# Redesigning a nanobody against phosphoglycolate phosphatase

The target was phosphoglycolate phosphatase from a Hydrogenedentes bacterium.

Target sequence: MRLILFDIDGTLTATSDADKDCYDRAFLRAFGVPLPTTDWHAYKHVTDTGIIHEVVEPAWGRPVAISEIEAFESAFLDELMMAFETNPGGFTEVPGACALLSALQKMENVAIALATGGMRKTALFKLSKIGIDGEQLAGGFANDAISRADIARIAAQRTGVQASDIVYVGDGMWDLLTSRELGMRYVGITRESNADRLREAGATALLEDYSDPAAFYAALETAKVPTLP

Starting nanobody, numbered sequentially along the chain: QVQLQESGGGLVQAGGSLRLSCAASGYTSSIKYTGWYRQAPGKEREFVAAIFRDGLAGYADSVKGRFTISRDNAKNTVYLQMNSLKPEDTAVYYCAAKLGGGDDTMYWGQGTQVTVSS

Folding the sequences together gives this model.
């Protein structure tokens, strides 16, 4: 049994600019403080809950309650819904993502799950706009843990399958580092202009998108756990 | 590119009021939000208030209920109405703006001094 974990933003969905503007607005609405940057590399844990604890707790001088994190999730969902009504065309897939997931779901020896630093409601909303019903998939979300490694472990556990072969598919350095920490094989989804950075960090299987499914299936066979040279 | 000019600072008695203005010029149609930050001597710069182009506003807990941020889109100007001023509000107040479309650059004004005497 092979298990494939998919990140969502930048891996399956392509809503980056709309996402960042909605995030900024929701963050201010929910917490009354501005998000310092949408350059996600600046944060220790590239997850919504990790960012919230890193930014909001120092600004408030107290812990953030679960109900306050849930209020952010609702605010961010509201912002995304309004952005979609204004510009539905800004909510797109990474080319070939929907067709690939559909094909993988029909395979007997493959299980798939979602593993994201995003909150559940907003992640599922974005997937729905590219034709993926994420409620039918096992998943790990920022609701579940602060670290991407814990989120990925939870996603894998929720599949209920015993898998000795786990492949993590993601677009960012944070996905590569999570794969390394967990001993998972890594497939990177990234533009060629960014590929050298991921190769230097130990990536061996990189694609720009899923428009050539045969290339993705080949990447599943050749991908390795990323290690430092 | 974006130029920010603060005005309205000064000396005021505790319990008094001031109104700060931030006039923007340059690429003003690209501004996502405008905000106020302040820095007291020997302390880090801290967030005070911000307002998005459509009027969505947020406030630091220390000023909520006393300060009101507003904007006049026609004049490309953001205002900070500061009421019930306290000596701990004494600081240099900076206007800052961030552009939309994923640009994380903060553009800063030169600052205006607010001094609240007891």
């Amino acid at each position: 049994m092979r298990l494939i974990l998919f990140d969502i933003d930048g891996t399956l969905t392509a809503t980056s600019d709309a996402d960042k503007d909605c995030y900024d607005r929701a963050f201010l609405r929910a917490f009354g403080v501005p998000l310092p940057t949408t350059d996600w590399h600046a944060y220790k844990h590239v997850t919504d809950t990790g960012i919230i604890h890193e930014v909001v707790e120092p600004a408030w001088g107290r812990p953030v309650a679960i109900s306050e994190i849930e209020a952010f999730e609702s605010a961010f969902l509201d912002e995304l819904m309004m952005a979609f009504e204004t510009n539905p065309g800004g909510f797109t897939e990474v080319p070939g993502a929907c067709a690939l997931l559909s094909a993988l779901q029909k395979m007997e020896n493959v299980a798939i799950a979602l593993a994201t630093g995003g909150m559940r409601k907003t992640a599922l909303f974005k997937l729905s706009k590219i034709g993926i019903d994420g409620e039918q998939l096992a998943g790990g979300f920022a609701n579940d843990a602060i670290s991407r490694a814990d989120i990925a472990r939870i996603a894998a556990q929720r599949t209920g399958v015993q898998a000795s072969d786990i492949v993590y598919v993601g677009d960012g350095m944070w996905d590569l580092l999570t794969s390394r920490e967990l001993g998972m094989r890594y497939v990177g989804i990234t533009r060629e202009s960014n590929a050298d950075r991921l190769r230097e960090a130990g990536a061996t299987a990189l694609l720009e998108d899923y428009s050539d499914p045969a290339a993705f299936y080949a990447a599943l066979e050749t991908a390795k756990v990323p290690t430092l040279p | 590119q974006v130029q920010l000019q603060e005005s309205g600072g000064g000396l005021v008695q505790a319990g008094g009021s001031l109104r700060l203005s931030c006039a923007a010029s340059g690429y003003t149609s690209s501004i996502k939000y405008t905000g106020w930050y302040r820095q007291a001597p020997g302390k880090e710069r801290e967030f005070v208030a911000a307002i998005f182009r459509d009027g969505l506003a947020g406030y630091a807990d220390s000023v909520k209920g006393r300060f009101t941020i507003s904007r006049d889109n026609a004049k490309n100007t953001v205002y900070l109405q500061m009421n019930s001023l306290k000596p701990e509000d004494t600081a240099v107040y900076y206007c800052a703006a961030k552009l939309g479309g994923g640009d994380d650059t903060m553009y800063w004004g030169q600052g205006t001094q607010v001094t609240v005497s007891s």

All structures and binding effects here are model predictions, so experiments might show something different.

## Round 1: Gly101Val

With Gly101Val engineered into the binder, the target was predicted to find it a looser partner. Gly101, in CDR3, had only grazed the target's Asp17 and Asp21, whereas valine packed against both. The extra contact did not help, perhaps because a branched, greasy side chain suits two carboxylates poorly or restricts a loop that needs glycine's flexibility. The starting design remained the running best.

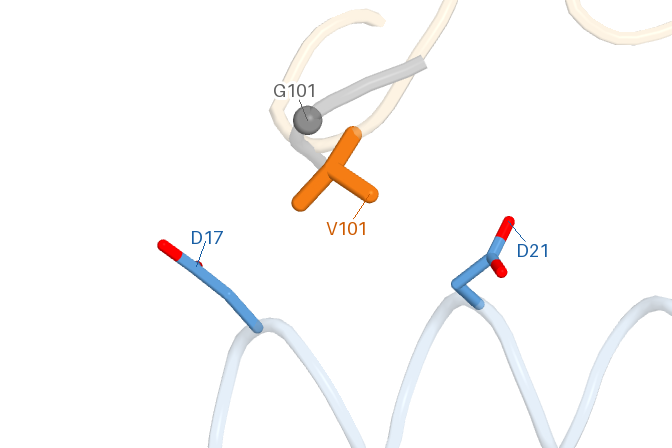
Gly101Val beside the target's Asp17 and Asp21, with the old side chain in gray, the new one in orange and target residues in blue. Dashes in these pictures mark polar contacts in a single prediction; the text goes by what most predictions agree on, which may be fewer bonds.

## Round 2: Phe52Gln

In terms of predicted binding, Phe52Gln was a long step backward from the running best. The phenylalanine, in CDR2, had rested against Asp24, Arg25 and Leu28 on a target helix. With glutamine, the binder could not be placed reliably. A polar amide was probably a poor replacement for a ring covering leucine and the carbon stem of arginine.

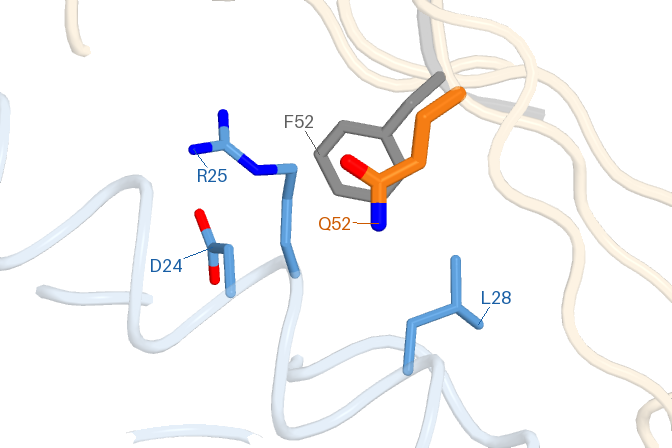
Phe52Gln with the target's Asp24, Arg25 and Leu28.

## Round 3: Lys32Glu and Asp104Ile

Together, Lys32Glu and Asp104Ile were computed to be strongly unfavorable for binding. Lys32, in CDR1, had formed salt bridges with the target's Asp21 and Asp24. Asp104, in CDR3, had hydrogen-bonded to a target loop through Thr37, Thr38 and the backbone of Thr38 and Asp39.

No dependable pose emerged. Glutamate would bring negative charge to an acidic patch, and isoleucine cannot make side-chain hydrogen bonds, so either could have been responsible.

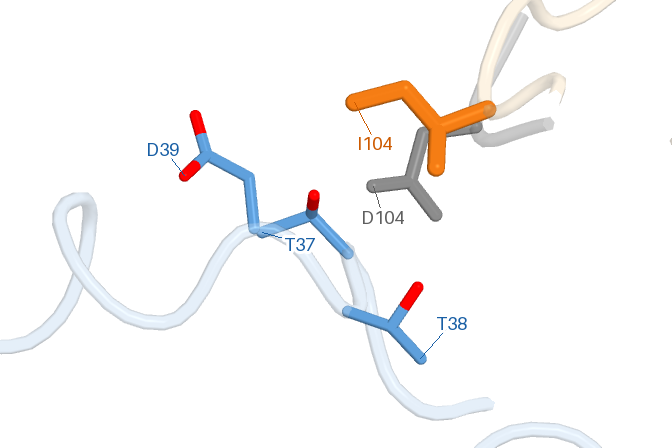
Asp104Ile, with the variant laid onto the earlier design's pose, near the target's Thr37, Thr38 and Asp39.

## Round 4: Phe52Gln and Asp104Ser

Within the binder, the Phe52Gln and Asp104Ser changes sharply decreased predicted affinity. The pair removed the ring lying on the target helix and shortened the side chain that reached the target's Thr37 and Thr38, leaving the pose uncertain. Phe52Gln had already fared as badly alone, so this round showed only that serine did not rescue it.

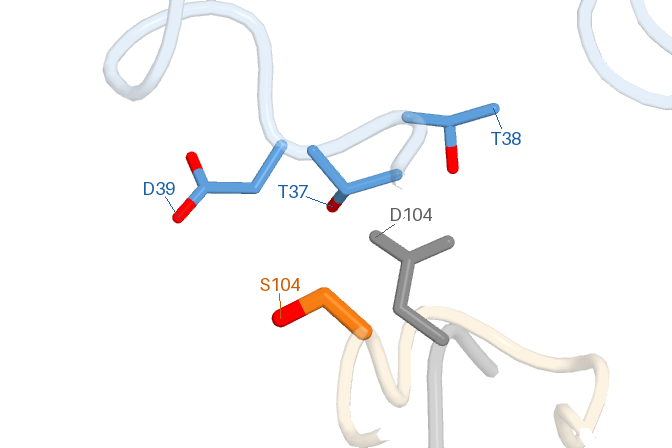
Asp104Ser with the target's Thr37, Thr38 and Asp39.

## Round 5: Phe52Tyr and Leu56His

The modelled interface with Phe52Tyr and Leu56His was likely far worse than that of the running best. In CDR2, Phe52 and Leu56 had together covered the target's Asp24, Arg25, Leu28 and Arg29. The variant had no trustworthy placement. Both substitutions added polar groups to this packing surface, which may have been costly to bury, but their effects could not be separated.

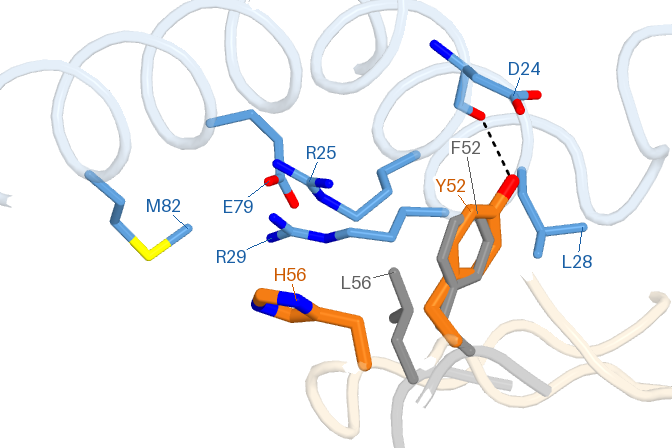
Phe52Tyr and Leu56His with the target's Asp24, Arg25, Leu28, Arg29, Glu79 and Met82.

## Round 6: Phe52Ser and Asp104Glu

The read on Phe52Ser with Asp104Glu was a probable loss in predicted affinity. Serine offered little to replace the ring's packing on the target helix, and glutamate extended the carboxylate that had bonded to the target's threonines. The binding geometry was again unresolved, so the contacts could not explain why this loss was milder than in the other rounds that had altered Phe52.

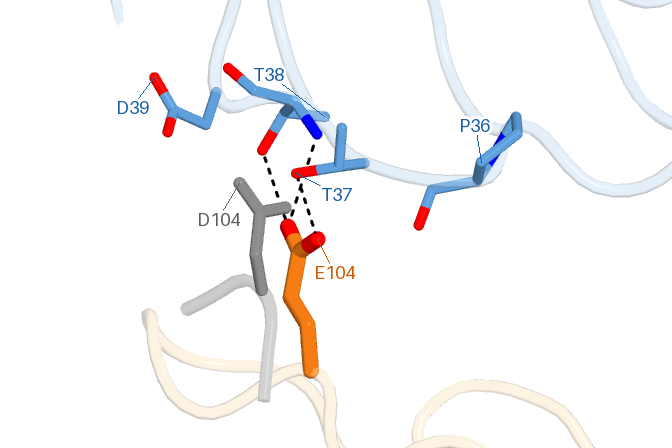
Asp104Glu with the target's Pro36, Thr37, Thr38 and Asp39.

## Round 7: Asp104Pro

Given Asp104Pro, the binder was expected to be a looser partner for the target. Proline packed against the target's Asp39 but made none of aspartate's hydrogen bonds to the loop, and the binder's Lys32 stopped packing against the target's Asp24. This suggested that position 104 benefits from a side chain able to hydrogen-bond, although proline's rigidity may also have mattered.

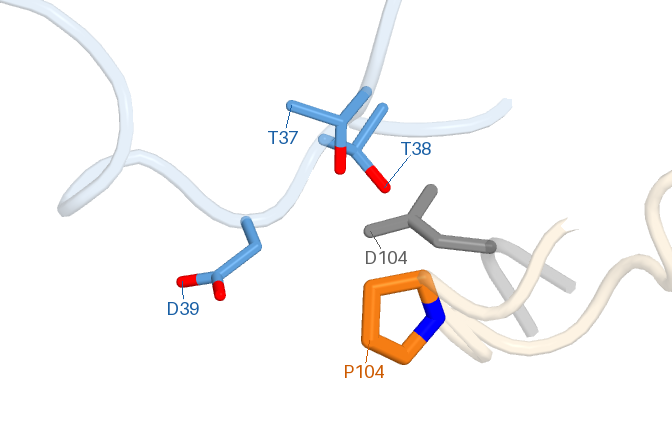
Asp104Pro with the target's Thr37, Thr38 and Asp39.

## Round 8: Asp54Leu

For modelled binding, Asp54Leu was a major setback relative to the running best. Asp54, in CDR2, had formed a salt bridge with the target's Arg25. Leucine could not pair with that charge, and the variant found no convincing pose. An acidic residue seemed to suit this arginine-bearing end of the helix.

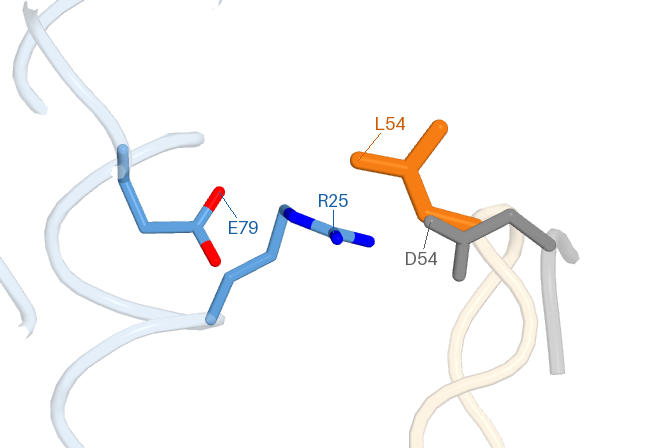
Asp54Leu, with the variant laid onto the earlier design's pose, near the target's Arg25 and Glu79.

## Round 9: Phe52Pro

Phe52Pro was predicted to be highly unfavorable for binding. The phenylalanine's contacts with the target's Asp24, Arg25 and Leu28 gave way to an unreliable pose. Proline is nonpolar, but it is short and constrains the backbone, so hydrophobicity alone was apparently not enough here. The starting design was still the running best.

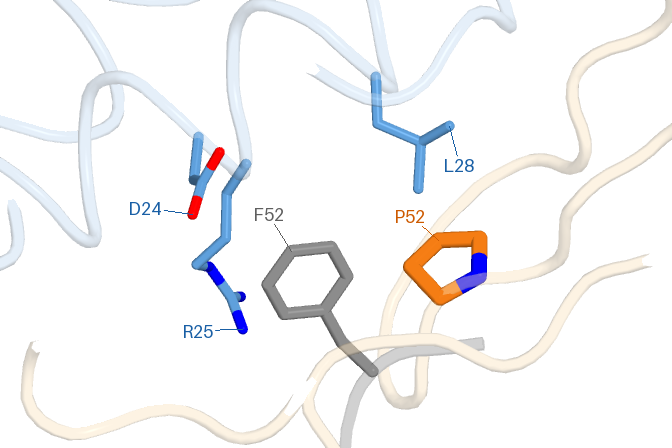
Phe52Pro with the target's Asp24, Arg25 and Leu28.

## Round 10: Lys32Leu

The Lys32Leu change increased the binder's computed affinity for the target. Leucine gave up lysine's salt bridges with the target's Asp21 and Asp24 and packed against both residues instead. Elsewhere, the binder's Phe52 lost its packing on target Asp24, and Asp104 its packing on target Thr38.

These contacts did not readily explain the gain. One possibility is that the salt bridges barely repaid the cost of stripping water from their charges, so a compact nonpolar side chain served better. Lys32Leu was carried into the new running best.

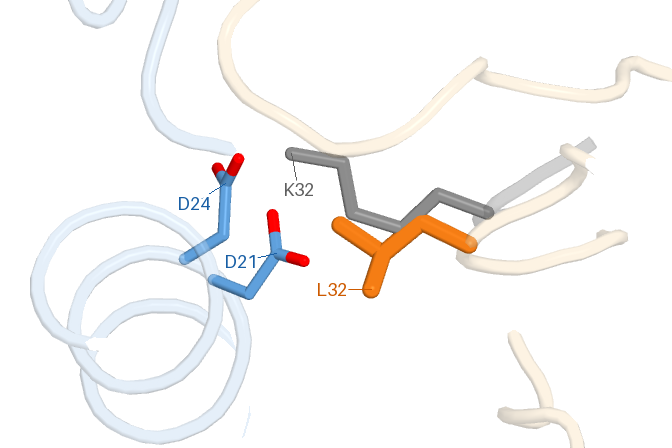
Lys32Leu with the target's Asp21 and Asp24.

## Round 11: Leu56Phe and Gly58Ala

With Leu56Phe and Gly58Ala, the predicted interface was likely far better than that of the running best. Leu56 had touched the target's Arg25 and Arg29, while phenylalanine lay against Arg29 alone, where an aromatic face can suit a flat, positive guanidinium group. Nearby in CDR2, alanine packed against the target's Leu28, which glycine had hardly reached.

The binder's Leu32, Tyr33 and Phe52 gained packing on the target's Arg25, Leu28 and Arg29, respectively. Closer coverage of the helix seemed to outweigh the loss of the salt bridge from binder Asp54 to target Arg25. Both substitutions were kept, with their individual shares unresolved.

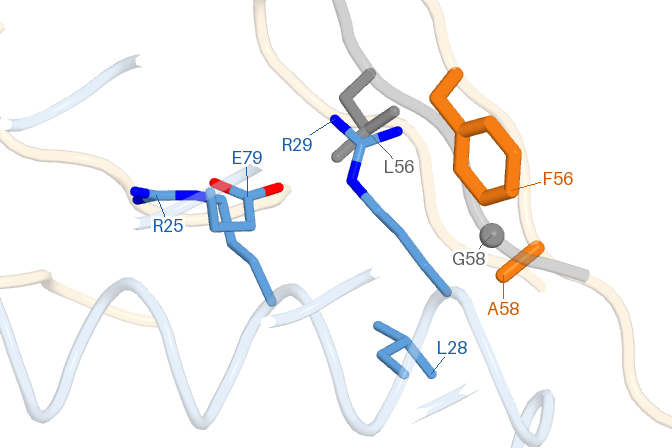
Leu56Phe and Gly58Ala with the target's Arg25, Leu28, Arg29 and Glu79.

## Round 12: Phe52Met and Asp104His

The verdict on Phe52Met with Asp104His was a probable gain in predicted affinity. Methionine, long and nonpolar, preserved phenylalanine's packing on the target's Arg25, Leu28 and Arg29. Asp104 had bonded to the target's Thr37 and Thr38, but by now also sat near the like-charged Asp24. Histidine instead hydrogen-bonded to the target's Asp21 and Asp24 and packed against them, Lys20 and Thr38.

The binder's Tyr33 gained a hydrogen bond and packing with target Asp24, and Ala58 reached target Gly32, while a few other contacts disappeared. Trading repulsion for hydrogen bonds may have helped, but neither substitution was tested alone. Both entered the running best.

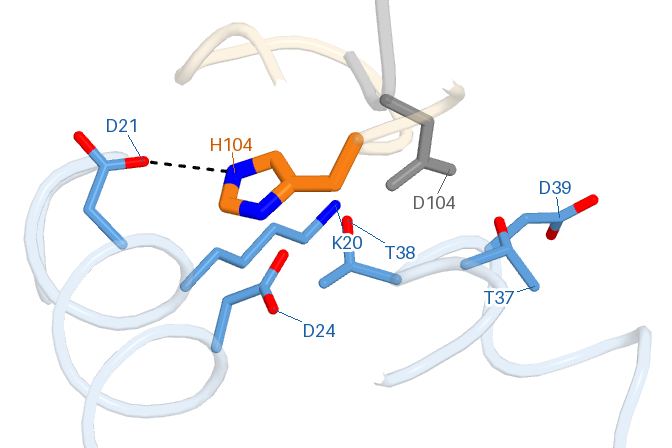
Asp104His with the target's Lys20, Asp21, Asp24, Thr37, Thr38 and Asp39.

## Round 13: Phe56Leu and His104Asp

Once Phe56Leu and His104Asp were introduced, the target was predicted to hold the binder more loosely. Leucine still touched the target's Arg29. Aspartate exchanged histidine's bonds to the target's Asp21 and Asp24 for bonds to Thr37 and Thr38, and again lay close to Asp24's negative charge.

The binder's Tyr33 lost its hold on target Asp24, and Asp54 lost a salt bridge it had formed with target Arg29, ending up near the acidic Glu79. Either reversal could have contributed, and the running best stood.

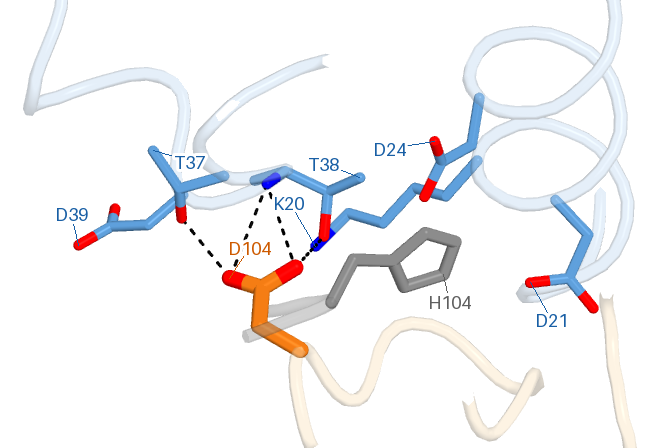
His104Asp with the target's Lys20, Asp21, Asp24, Thr37, Thr38 and Asp39.

## Round 14: Tyr33Asp and Phe56Tyr

In predicted binding, Tyr33Asp with Phe56Tyr fell far behind the running best. Tyr33, in CDR1, had hydrogen-bonded to the target's Asp24 and packed against it and Leu28. Aspartate lost all of this and placed a like charge beside Asp24, which also lost its bond to the binder's His104. Tyr56 kept the packing on target Arg29 and added a hydrogen bond to its backbone. Position 33 therefore looked the likelier cause, though it was not isolated.

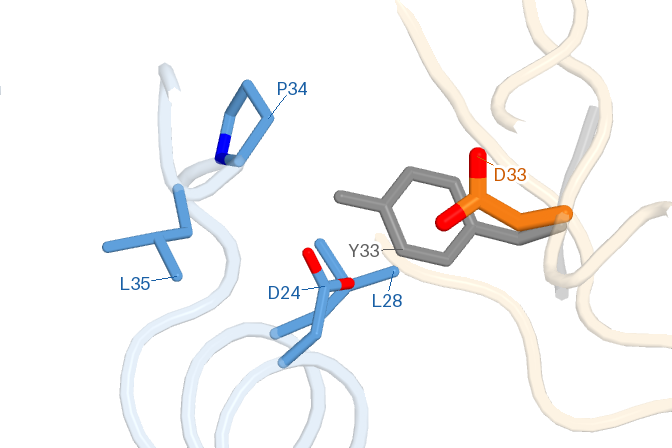
Tyr33Asp with the target's Asp24, Leu28, Pro34 and Leu35.

## Round 15: Leu32Gly and Tyr33Leu

Leu32Gly and Tyr33Leu were jointly modelled as very unfavorable for binding. Glycine made no lasting contact where leucine had covered the target's Asp21 and Asp24. Leu33 retained tyrosine's packing on target Leu28 but not its contacts with Asp24. In CDR3, His104 let go of target Asp21 and Asp103 lost a backbone hydrogen bond to target Thr38, suggesting that the CDR1 pair also helped position that loop.

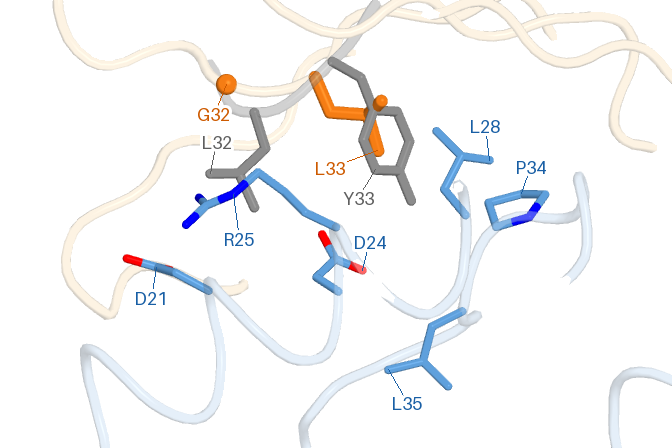
Tyr33Leu and Leu32Gly with the target's Asp21, Asp24, Arg25, Leu28, Pro34 and Leu35.

## Round 16: Phe56Leu

On its own, Phe56Leu greatly decreased the binder's expected affinity. Leucine still packed against the target's Arg29, and the framework residues Tyr37 and Phe47 gained contacts. However, the binder's Asp54 lost its salt bridge to Arg29, and Tyr33 lost its hydrogen bond and packing with target Asp24. The ring at position 56 thus appeared to support interactions beyond its own.

This loss exceeded that of round 13, where His104Asp accompanied it, so histidine could not be assumed to beat aspartate in every background.

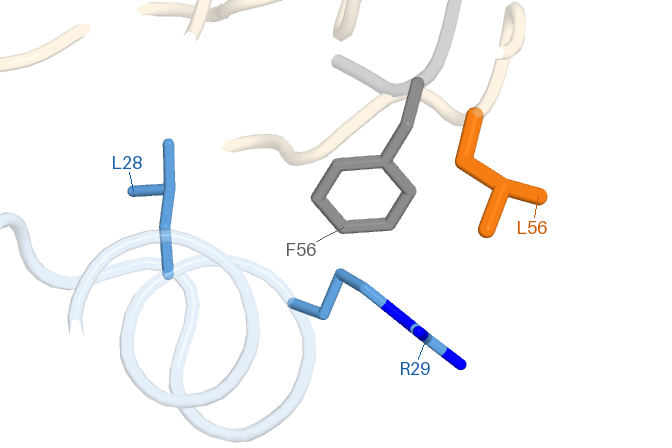
Phe56Leu with the target's Leu28 and Arg29.

## What the target wants from a binder

The overall best design came from round 12 and carried Lys32Leu, Phe52Met, Leu56Phe, Gly58Ala and Asp104His. It was predicted to bind far better than the start, with a confidently modelled interface.

Final sequence: QVQLQESGGGLVQAGGSLRLSCAASGYTSSILYTGWYRQAPGKEREFVAAIMRDGFAAYADSVKGRFTISRDNAKNTVYLQMNSLKPEDTAVYYCAAKLGGGDHTMYWGQGTQVTVSS

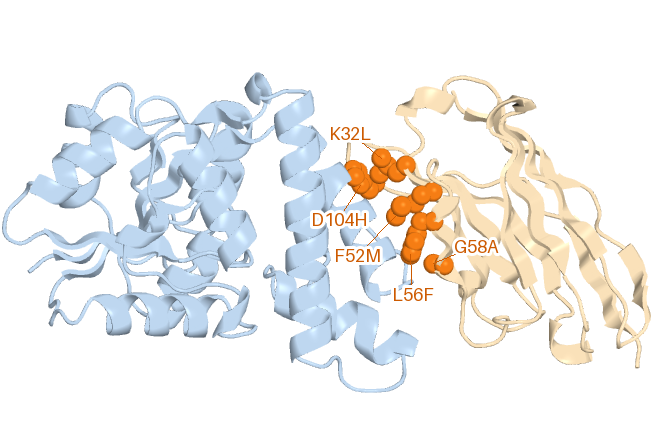
The whole final complex, with the target in pale blue, the binder in pale orange and side chains that differ from the start as orange spheres.

Around the target's Arg25, Leu28 and Arg29, the predictions favored nonpolar packing from CDR2: methionine or phenylalanine at 52, an aromatic ring at 56 and, in that company, alanine at 58. An acidic residue at 54 supplied a partner for an arginine.

At the target's Asp21 and Asp24, they favored leucine at binder position 32, with hydrogen bonds from Tyr33 and His104 and a salt bridge from Lys98. The neighboring target loop was held by the binder's Phe47 against Pro34 and by backbone hydrogen bonds from Gly102 and Asp103.

The predictions argued against polar residues or proline at 52, leucine at 54 or 56, valine at 101 and proline at 104. Designs with acidic or smaller replacements for Leu32 and Tyr33, or for the original Lys32 apart from leucine, also fared poorly, though only paired substitutions tested these.